# Designing a minibinder for an Immunity MXAN-0049 protein

The target is the Immunity MXAN-0049 protein domain-containing protein from Stappiaceae.

Target sequence: MYAGRAVKPQHIPTKVQWSSKRYLPPDIFQSAGLIFVSDAFKDIIERHEPGVHQFFPVEVAFKDGSFARRMYFFNICNRLDTMDRERATAELIKEIAFEPRTGTFVFSRAKIGSAHAWVDKHVHYGQFFSSQVVDDFKRAGLTGLVVQPYAAL

Starting binder sequence: MEVYRILGKKADIILTIDGDEYVKFYFDKKNISADSYFKVLALISILFWYFEDNGKDTSEIEKLEEELSKVKNSKELKKLLKKALKYL

In silico complex, binder last:
């Protein structure tokens, strides 16, 4: 879930199967808009923003149902308006959402403040992270980390 | 300063919550499909922010979320989905 809003823990699944028969899931992966993260990922987020976000324990199974890895559903619980509208070239459609195919995003440092993980109110499926958090992910050698950088001015 | 978006690994494109071959969810004690649950949760979250952003009272949407936390089976989940869709 990626609305930037805390969700109730009831009925969150505690087991899932993924497509591999033998390869462990990476430290971060996505499926249908759900973010799965490892302990190492969670520990880094918690060091930067302790107690802010939700991590729901989940057992990930191989395709055959055997145990592969303990992970977490990760839910960012911070929704901000962080876009620099004067510098971003992506078009804001009907004051609701930026259309990414029309340009690029530029973020405002002032609007980000001290945040390290957030959902932008005008970017659908947009989970954003500070460079400090991402640098820690890279130093820890986390697998499955595919990132796209944007300027913050 | 840079801001990063995490796009996920390409392998996550192969994984779908709807596909029995890729990812299956089992709710504790209730055997509700994860796809149906997360669709209703996503809809309620979208409705909440839509009401909040437009200065509307969110209390009815919060009631839907409370109902979701008490859902016992697929029938109740489908009924809740229909109820939530009335706000679109």
């Amino acid at each position: 879930m990626y609305a930037g809003r805390a969700v109730k823990p009831q009925h969150i699944p505690t087991k899932v199967q993924w497509s591999s028969k033998r390869y462990l899931p990476p430290d971060i992966f996505q499926s249908a808009g759900l973010i799965f993260v490892s302990d190492a990922f969670k520990d880094i987020i918690e060091r930067h923003e302790p107690g802010v976000h939700q991590f729901f324990p989940v057992e990930v199974a191989f395709k055959d149902g055997s145990f592969a890895r303990r992970m977490y559903f990760f839910n960012i619980c911070n929704r901000l308006d962080t876009m620099d509208r004067e510098r971003a070239t992506a078009e804001l459609i009907k004051e609701i959402a930026f259309e990414p195919r029309t340009g690029t995003f530029v973020f405002s440092r002032a609007k980000i403040g001290s945040a390290h993980a957030w959902v932008d109110k005008h970017v659908h499926y947009g989970q954003f992270f500070s460079s400090q958090v991402v640098d820690d992910f890279k130093r820890a050698g986390l697998t499955g980390l595919v990132v796209q950088p944007y300027a913050a001015l | 300063m840079e801001v990063y978006r995490i796009l996920g690994k390409k392998a996550d494109i192969i994984l779908t919550i709807d596909g029995d071959e890729y990812v299956k969810f089992y709710f504790d004690k209730k055997n509700i499909s994860a796809d149906s649950y997360f669709k209703v949760l996503a809809l309620i979250s979208i409705l909440f922010w839509y009401f909040e952003d437009n200065g509307k009272d969110t209390s009815e949407i919060e009631k839907l979320e409370e109902e979701l936390s008490k859902v016992k089976n697929s029938k109740e989940l489908k009924k809740l989905l229909k109820k939530a869709l009335k706000y679109l």

Every structure and binding effect here is a computer prediction, not a measurement.

## Trial 1

Binder T16 has no steady target contact, W49 packs against target A3, R5 and R79 and hydrogen-bonds to the A3 backbone, and binder E66 forms a salt bridge with target K8. What does T16H+W49Y+E66Y do?

Predicted affinity decreases, so the starting design stays. The variant has no reliable pose. Losing the charge opposite target K8 may contribute, but the mutations cannot be judged separately.

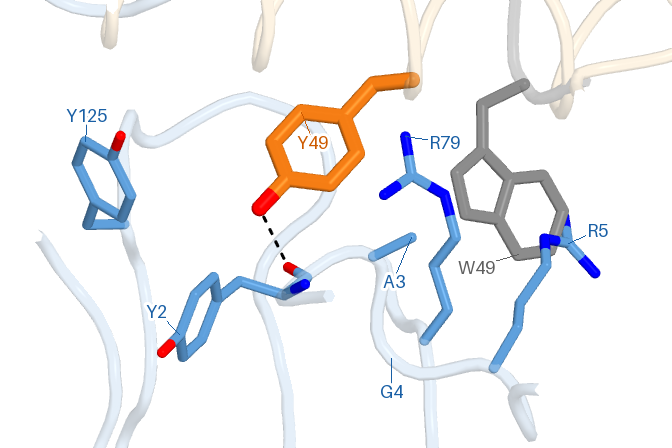
W49Y near target A3, R5 and R79, with the old side chain gray, the new one orange and target residues blue. The close-ups each come from a single predicted structure, whose polar contacts are dashed; the text follows the consensus of the predictions, so the two can differ.

## Trial 2

Binder V23 rests on target V16 and S31, binder F27 on target P13, and binder D53 forms a salt bridge with target R79. How does V23P+F27W+D53Y fare?

It ranks worse and is dropped. Its placement on the target is uncertain, perhaps because proline disrupts a strand or tyrosine removes the charge pair.

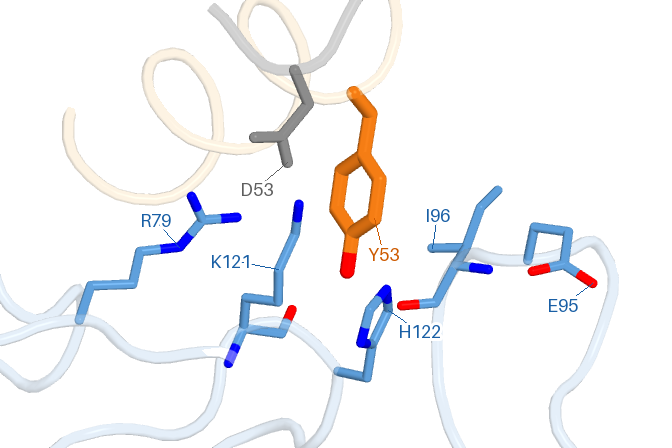
D53Y, laid onto the earlier pose, near target R79 and K121.

## Trial 3

What if D53P alone replaces that helical partner of target R79?

Predicted affinity decreases, leaving the starting design in place. No trustworthy pose emerges. Proline both removes the charge and tends to distort helices, and either could be responsible.

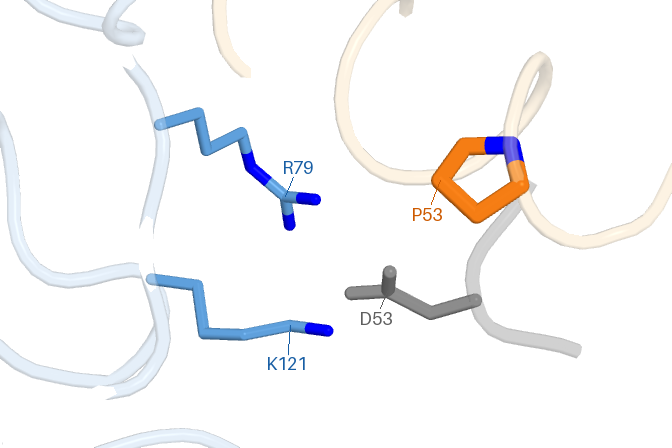
D53P beside target R79 and K121.

## Trial 4

Binder W49 lays a large ring across target A3, R5 and R79. What happens when W49A removes it?

The variant ranks better and becomes the best design so far. Alanine still touches target R79, while binder E52 gains a salt bridge with target R5 and binder S45 a hydrogen bond to the target M1 backbone. A bulky ring probably obstructs these polar contacts.

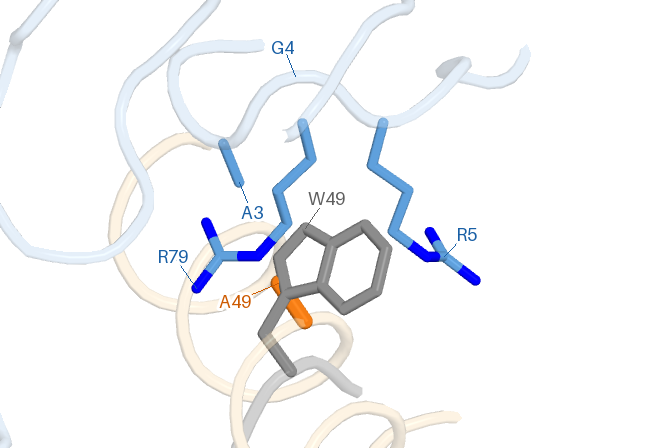
W49A with target A3, R5 and R79.

## Trial 5

Binder K24 now has no lasting target contact, and D53 still pairs with target R79. Where does K24Q+D53M land?

It ranks far worse and is discarded. The pose is again unreliable, as in every variant lacking D53. This suggests that the acid matters, although K24Q could share the blame.

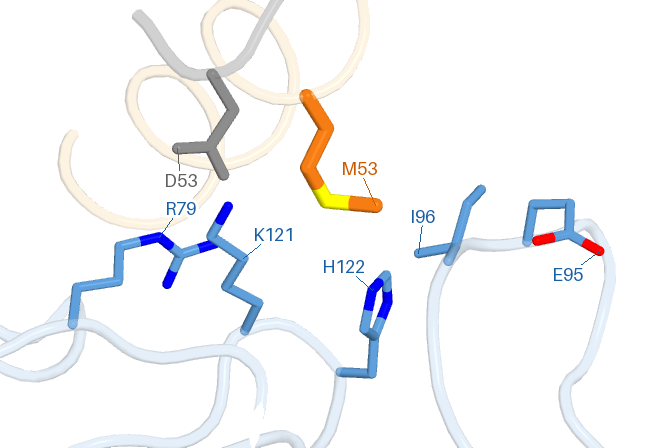
D53M near target R79, I96 and K121.

## Trial 6

On the binder's first strand, I6 sits among target I28, F129, F137 and L145. Binder L7 touches target V146, and its backbone hydrogen-bonds to target Q30 and V146. What follows from I6F+L7S?

Predicted affinity increases, and both mutations are kept. F6 newly reaches target F74, I76, Q127 and F128, adding a backbone bond to Q127, while S7 retains only the backbone bond to target V146. The ring plausibly fills this hydrophobic pocket more fully, though neither mutation is tested alone.

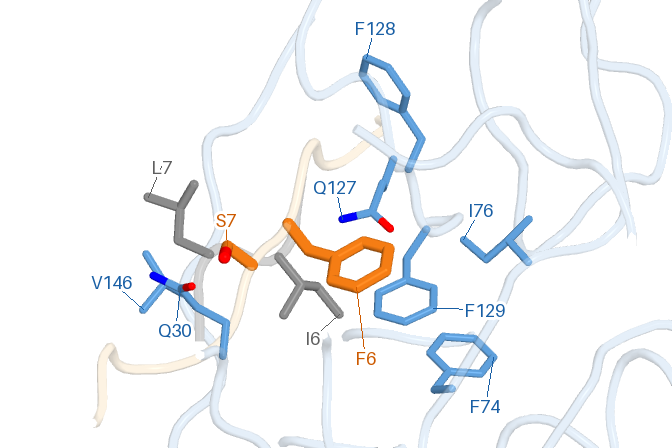
I6F+L7S with target F74, I76, F129 and V146.

## Trial 7

Binder F6 occupies that pocket, and I14, on the second strand, pairs its backbone with target Q17. How does F6Y+I14L compare?

The pair ranks worse and is not kept. L14 preserves the backbone pairing, but Y6 trades target F74, I76 and F128 for Q30 and I35. Its hydroxyl may be poorly tolerated in the nonpolar pocket, redirecting the ring.

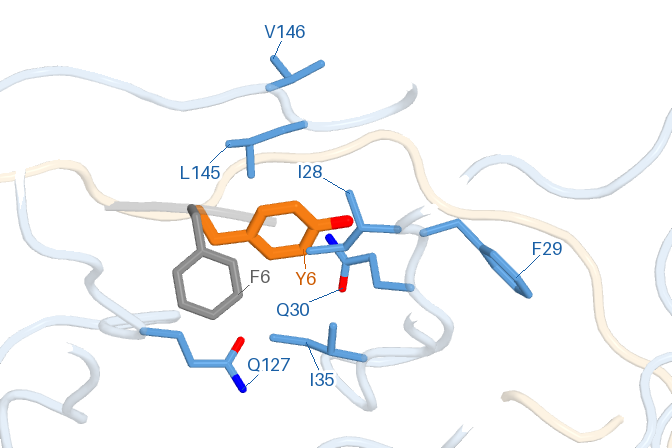
F6Y among target I28, Q30, I35 and L145.

## Trial 8

Binder R5 lies against target F128 and Y150 and hydrogen-bonds to Q148. Binder I17 has no steady partner, and Y22 only grazes target Q10. What does R5K+I17R+Y22R bring?

Predicted affinity increases, so all three carry forward. K5 loses the side-chain bond to target Q148 but gains one to the H124 backbone and touches Y125. Neither new arginine engages the target much, so the contacts hint at lysine without establishing it as the cause.

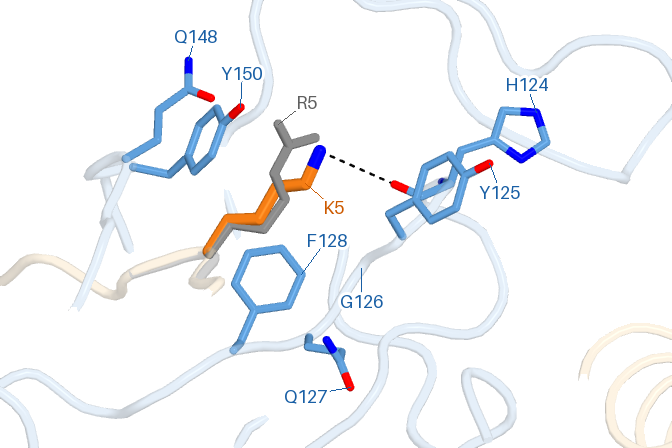
R5K near target H124, Y125, F128 and Y150.

## Trial 9

Binder D18 brushes target K15, while the helical residues E52 and E65 form salt bridges with target R5 and K8, respectively. What is the effect of D18H+E52Q+E65D?

The ranking is about the same, and the best design so far stands. H18 makes no steady contact, Q52 hydrogen-bonds to target R5, and D65 still pairs with target K8. These polar replacements apparently cover for the originals.

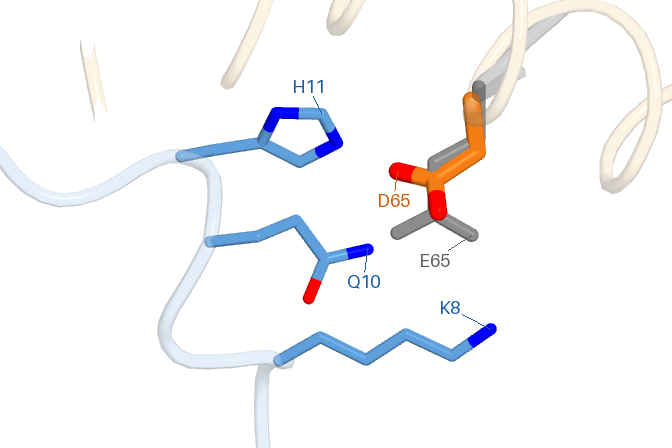
E65D with target K8, Q10 and H11.

## Trial 10

Binder K5 contacts target H124, Y125, F128, Q148 and Y150, and binder I14 pairs with the target Q17 backbone. How does K5I+I14T turn out?

Predicted affinity is essentially unchanged, and neither mutation is adopted. I5 loses target H124 and Y125 but keeps the others, while T14 merely skims target Q17. Packing and backbone pairing may matter more than charge at binder position 5.

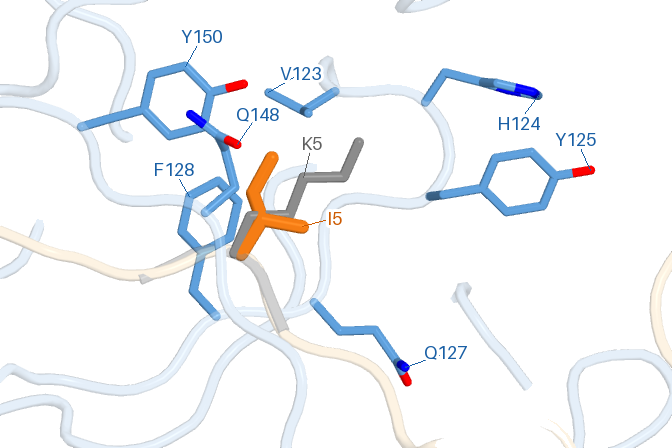
K5I near target H124, F128, Q148 and Y150.

## Trial 11

Binder R22 lightly touches the target around Q10. On the first helix, F38 meets target P13 and L34, and binder L41 meets target H11. What comes of R22G+F38Y+L41F?

The combination ranks better and is now the best design so far. Y38 hydrogen-bonds to the target H11 backbone, F41 spreads over target M1, V7, H11 and I12, and G22 remains marginal. Fuller coverage of the target's N-terminal segment is a likely reason, though the individual contributions are unknown.

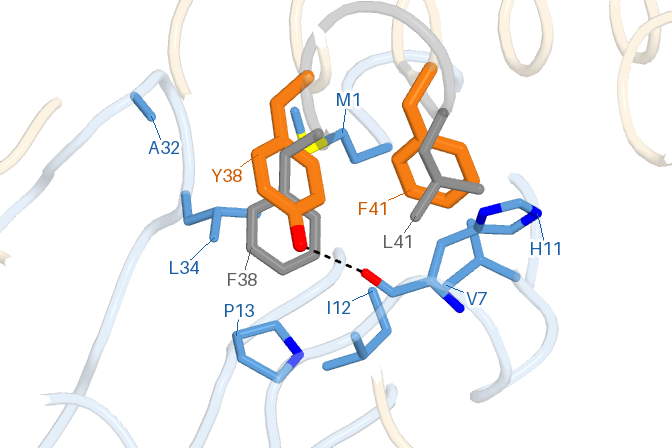
F38Y+L41F with target M1, V7, H11 and L34.

## Trial 12

On the same helix, binder Y37 hydrogen-bonds to target H11. What does Y37V change?

Predicted affinity decreases sharply, so tyrosine stays. Valine makes no steady target contact, and nearby binder D35 and A42 lose target A32 and M1. It cannot supply tyrosine's hydrogen bond, and its branched shape may also unsettle the helix.

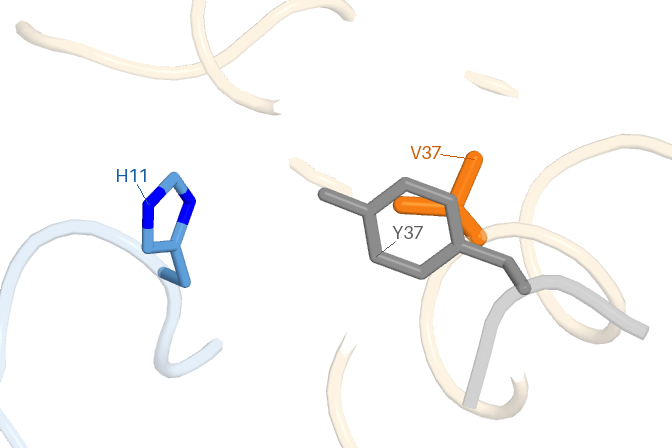
Y37V beside target H11.

## Trial 13

Binder E52 packs against target R5 and pairs with its charge. What if E52D shortens the side chain?

The ranking holds roughly level, and E52 is retained. Aspartate keeps both interactions. Together with the earlier glutamine variant, this suggests that target R5 accepts several polar partners.

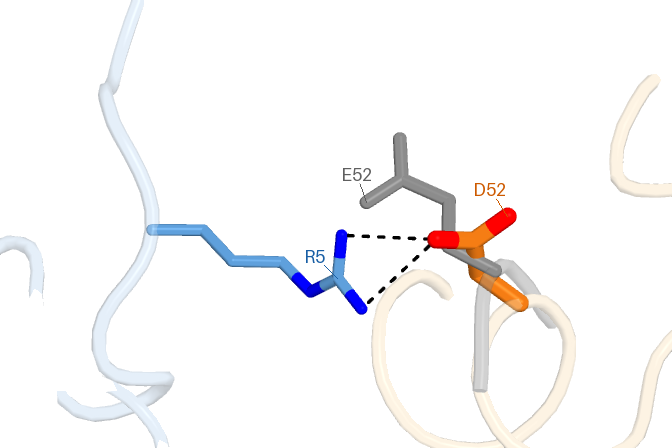
E52D beside target R5.

## Trial 14

In the loop before the binder's second strand, I13 touches target V16, Q17, W18, F29, S31 and F36. How does I13P fare?

Predicted affinity increases, and proline is kept. It retains only target V16, W18 and S31, so its own contacts do not explain the gain. It may stiffen the loop in a shape suited to the target.

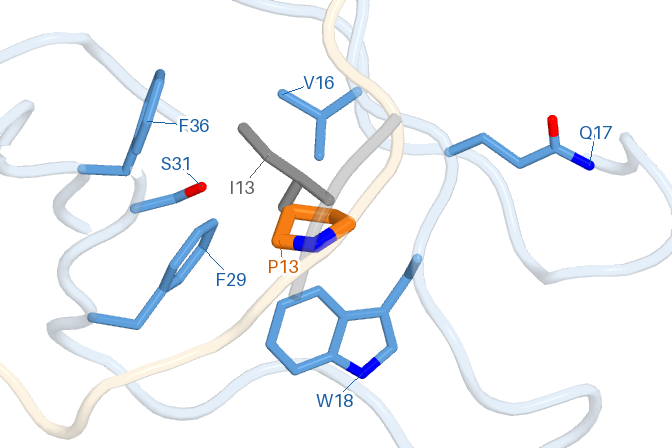
I13P among target V16, W18, S31 and F36.

## Trial 15

Binder E2 makes only glancing contact with target S131, P149 and Y150, while binder T16 pairs its backbone with target T14 and K15. Where does E2K+T16I lead?

It ranks worse and is set aside. K2 remains peripheral, but I16 loses the backbone pairing and binder P13 loses its packing. The second strand may be slipping, although an effect of the charge reversal cannot be excluded.

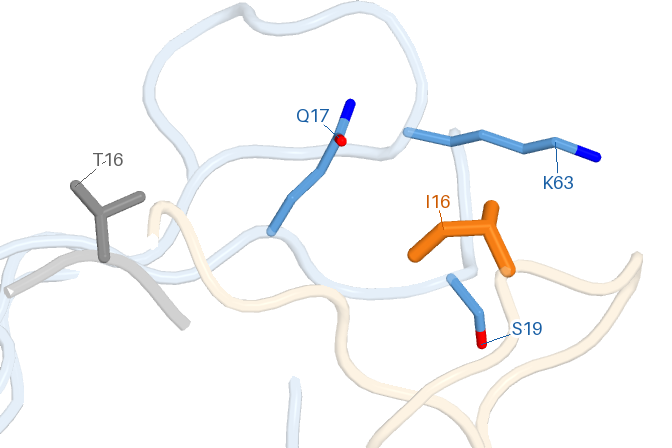
T16I near target Q17, S19 and K63, with the old binder laid onto the new pose.

## The resulting design

The overall best comes from trial 14 and carries R5K+I6F+L7S+I13P+I17R+Y22G+F38Y+L41F+W49A. It ranks far better than the start, with a confidently predicted interface.

Final sequence: MEVYKFSGKKADPILTRDGDEGVKFYFDKKNISADSYYKVFALISILFAYFEDNGKDTSEIEKLEEELSKVKNSKELKKLLKKALKYL

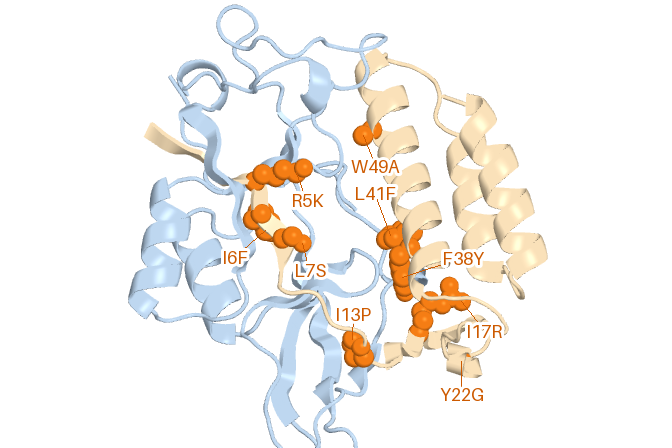
The final complex, with the target pale blue, the binder pale orange and side chains that differ from the start as orange spheres.

## What this target wants

The predictions favor a first strand that pairs its backbone with target Q127, F129 and the stretch from V146 to A152, anchored by binder M1, V3, Y4 and F6. Phenylalanine appears to suit the pocket at binder position 6 better than tyrosine, while position 5 tolerates lysine or isoleucine against target F128 and Y150. Proline is favored at binder position 13, ahead of a second strand that pairs with target T14, K15 and Q17.

Along the binder's helices, the predictions favor Y37 hydrogen-bonding to target H11, aromatic side chains at 38 and 41 (tested only in combination), and a small residue at 49. Acids at binder positions 52, 53 and 65 face target R5, R79 and K8, with some latitude at 52 and 65.

They argue against valine at 37, a bulky ring at 49 and proline at 53. More tentatively, they discourage any loss of the acid at 53, a hydroxyl on the ring at 6, and mutations that disturb the second strand's backbone pairing.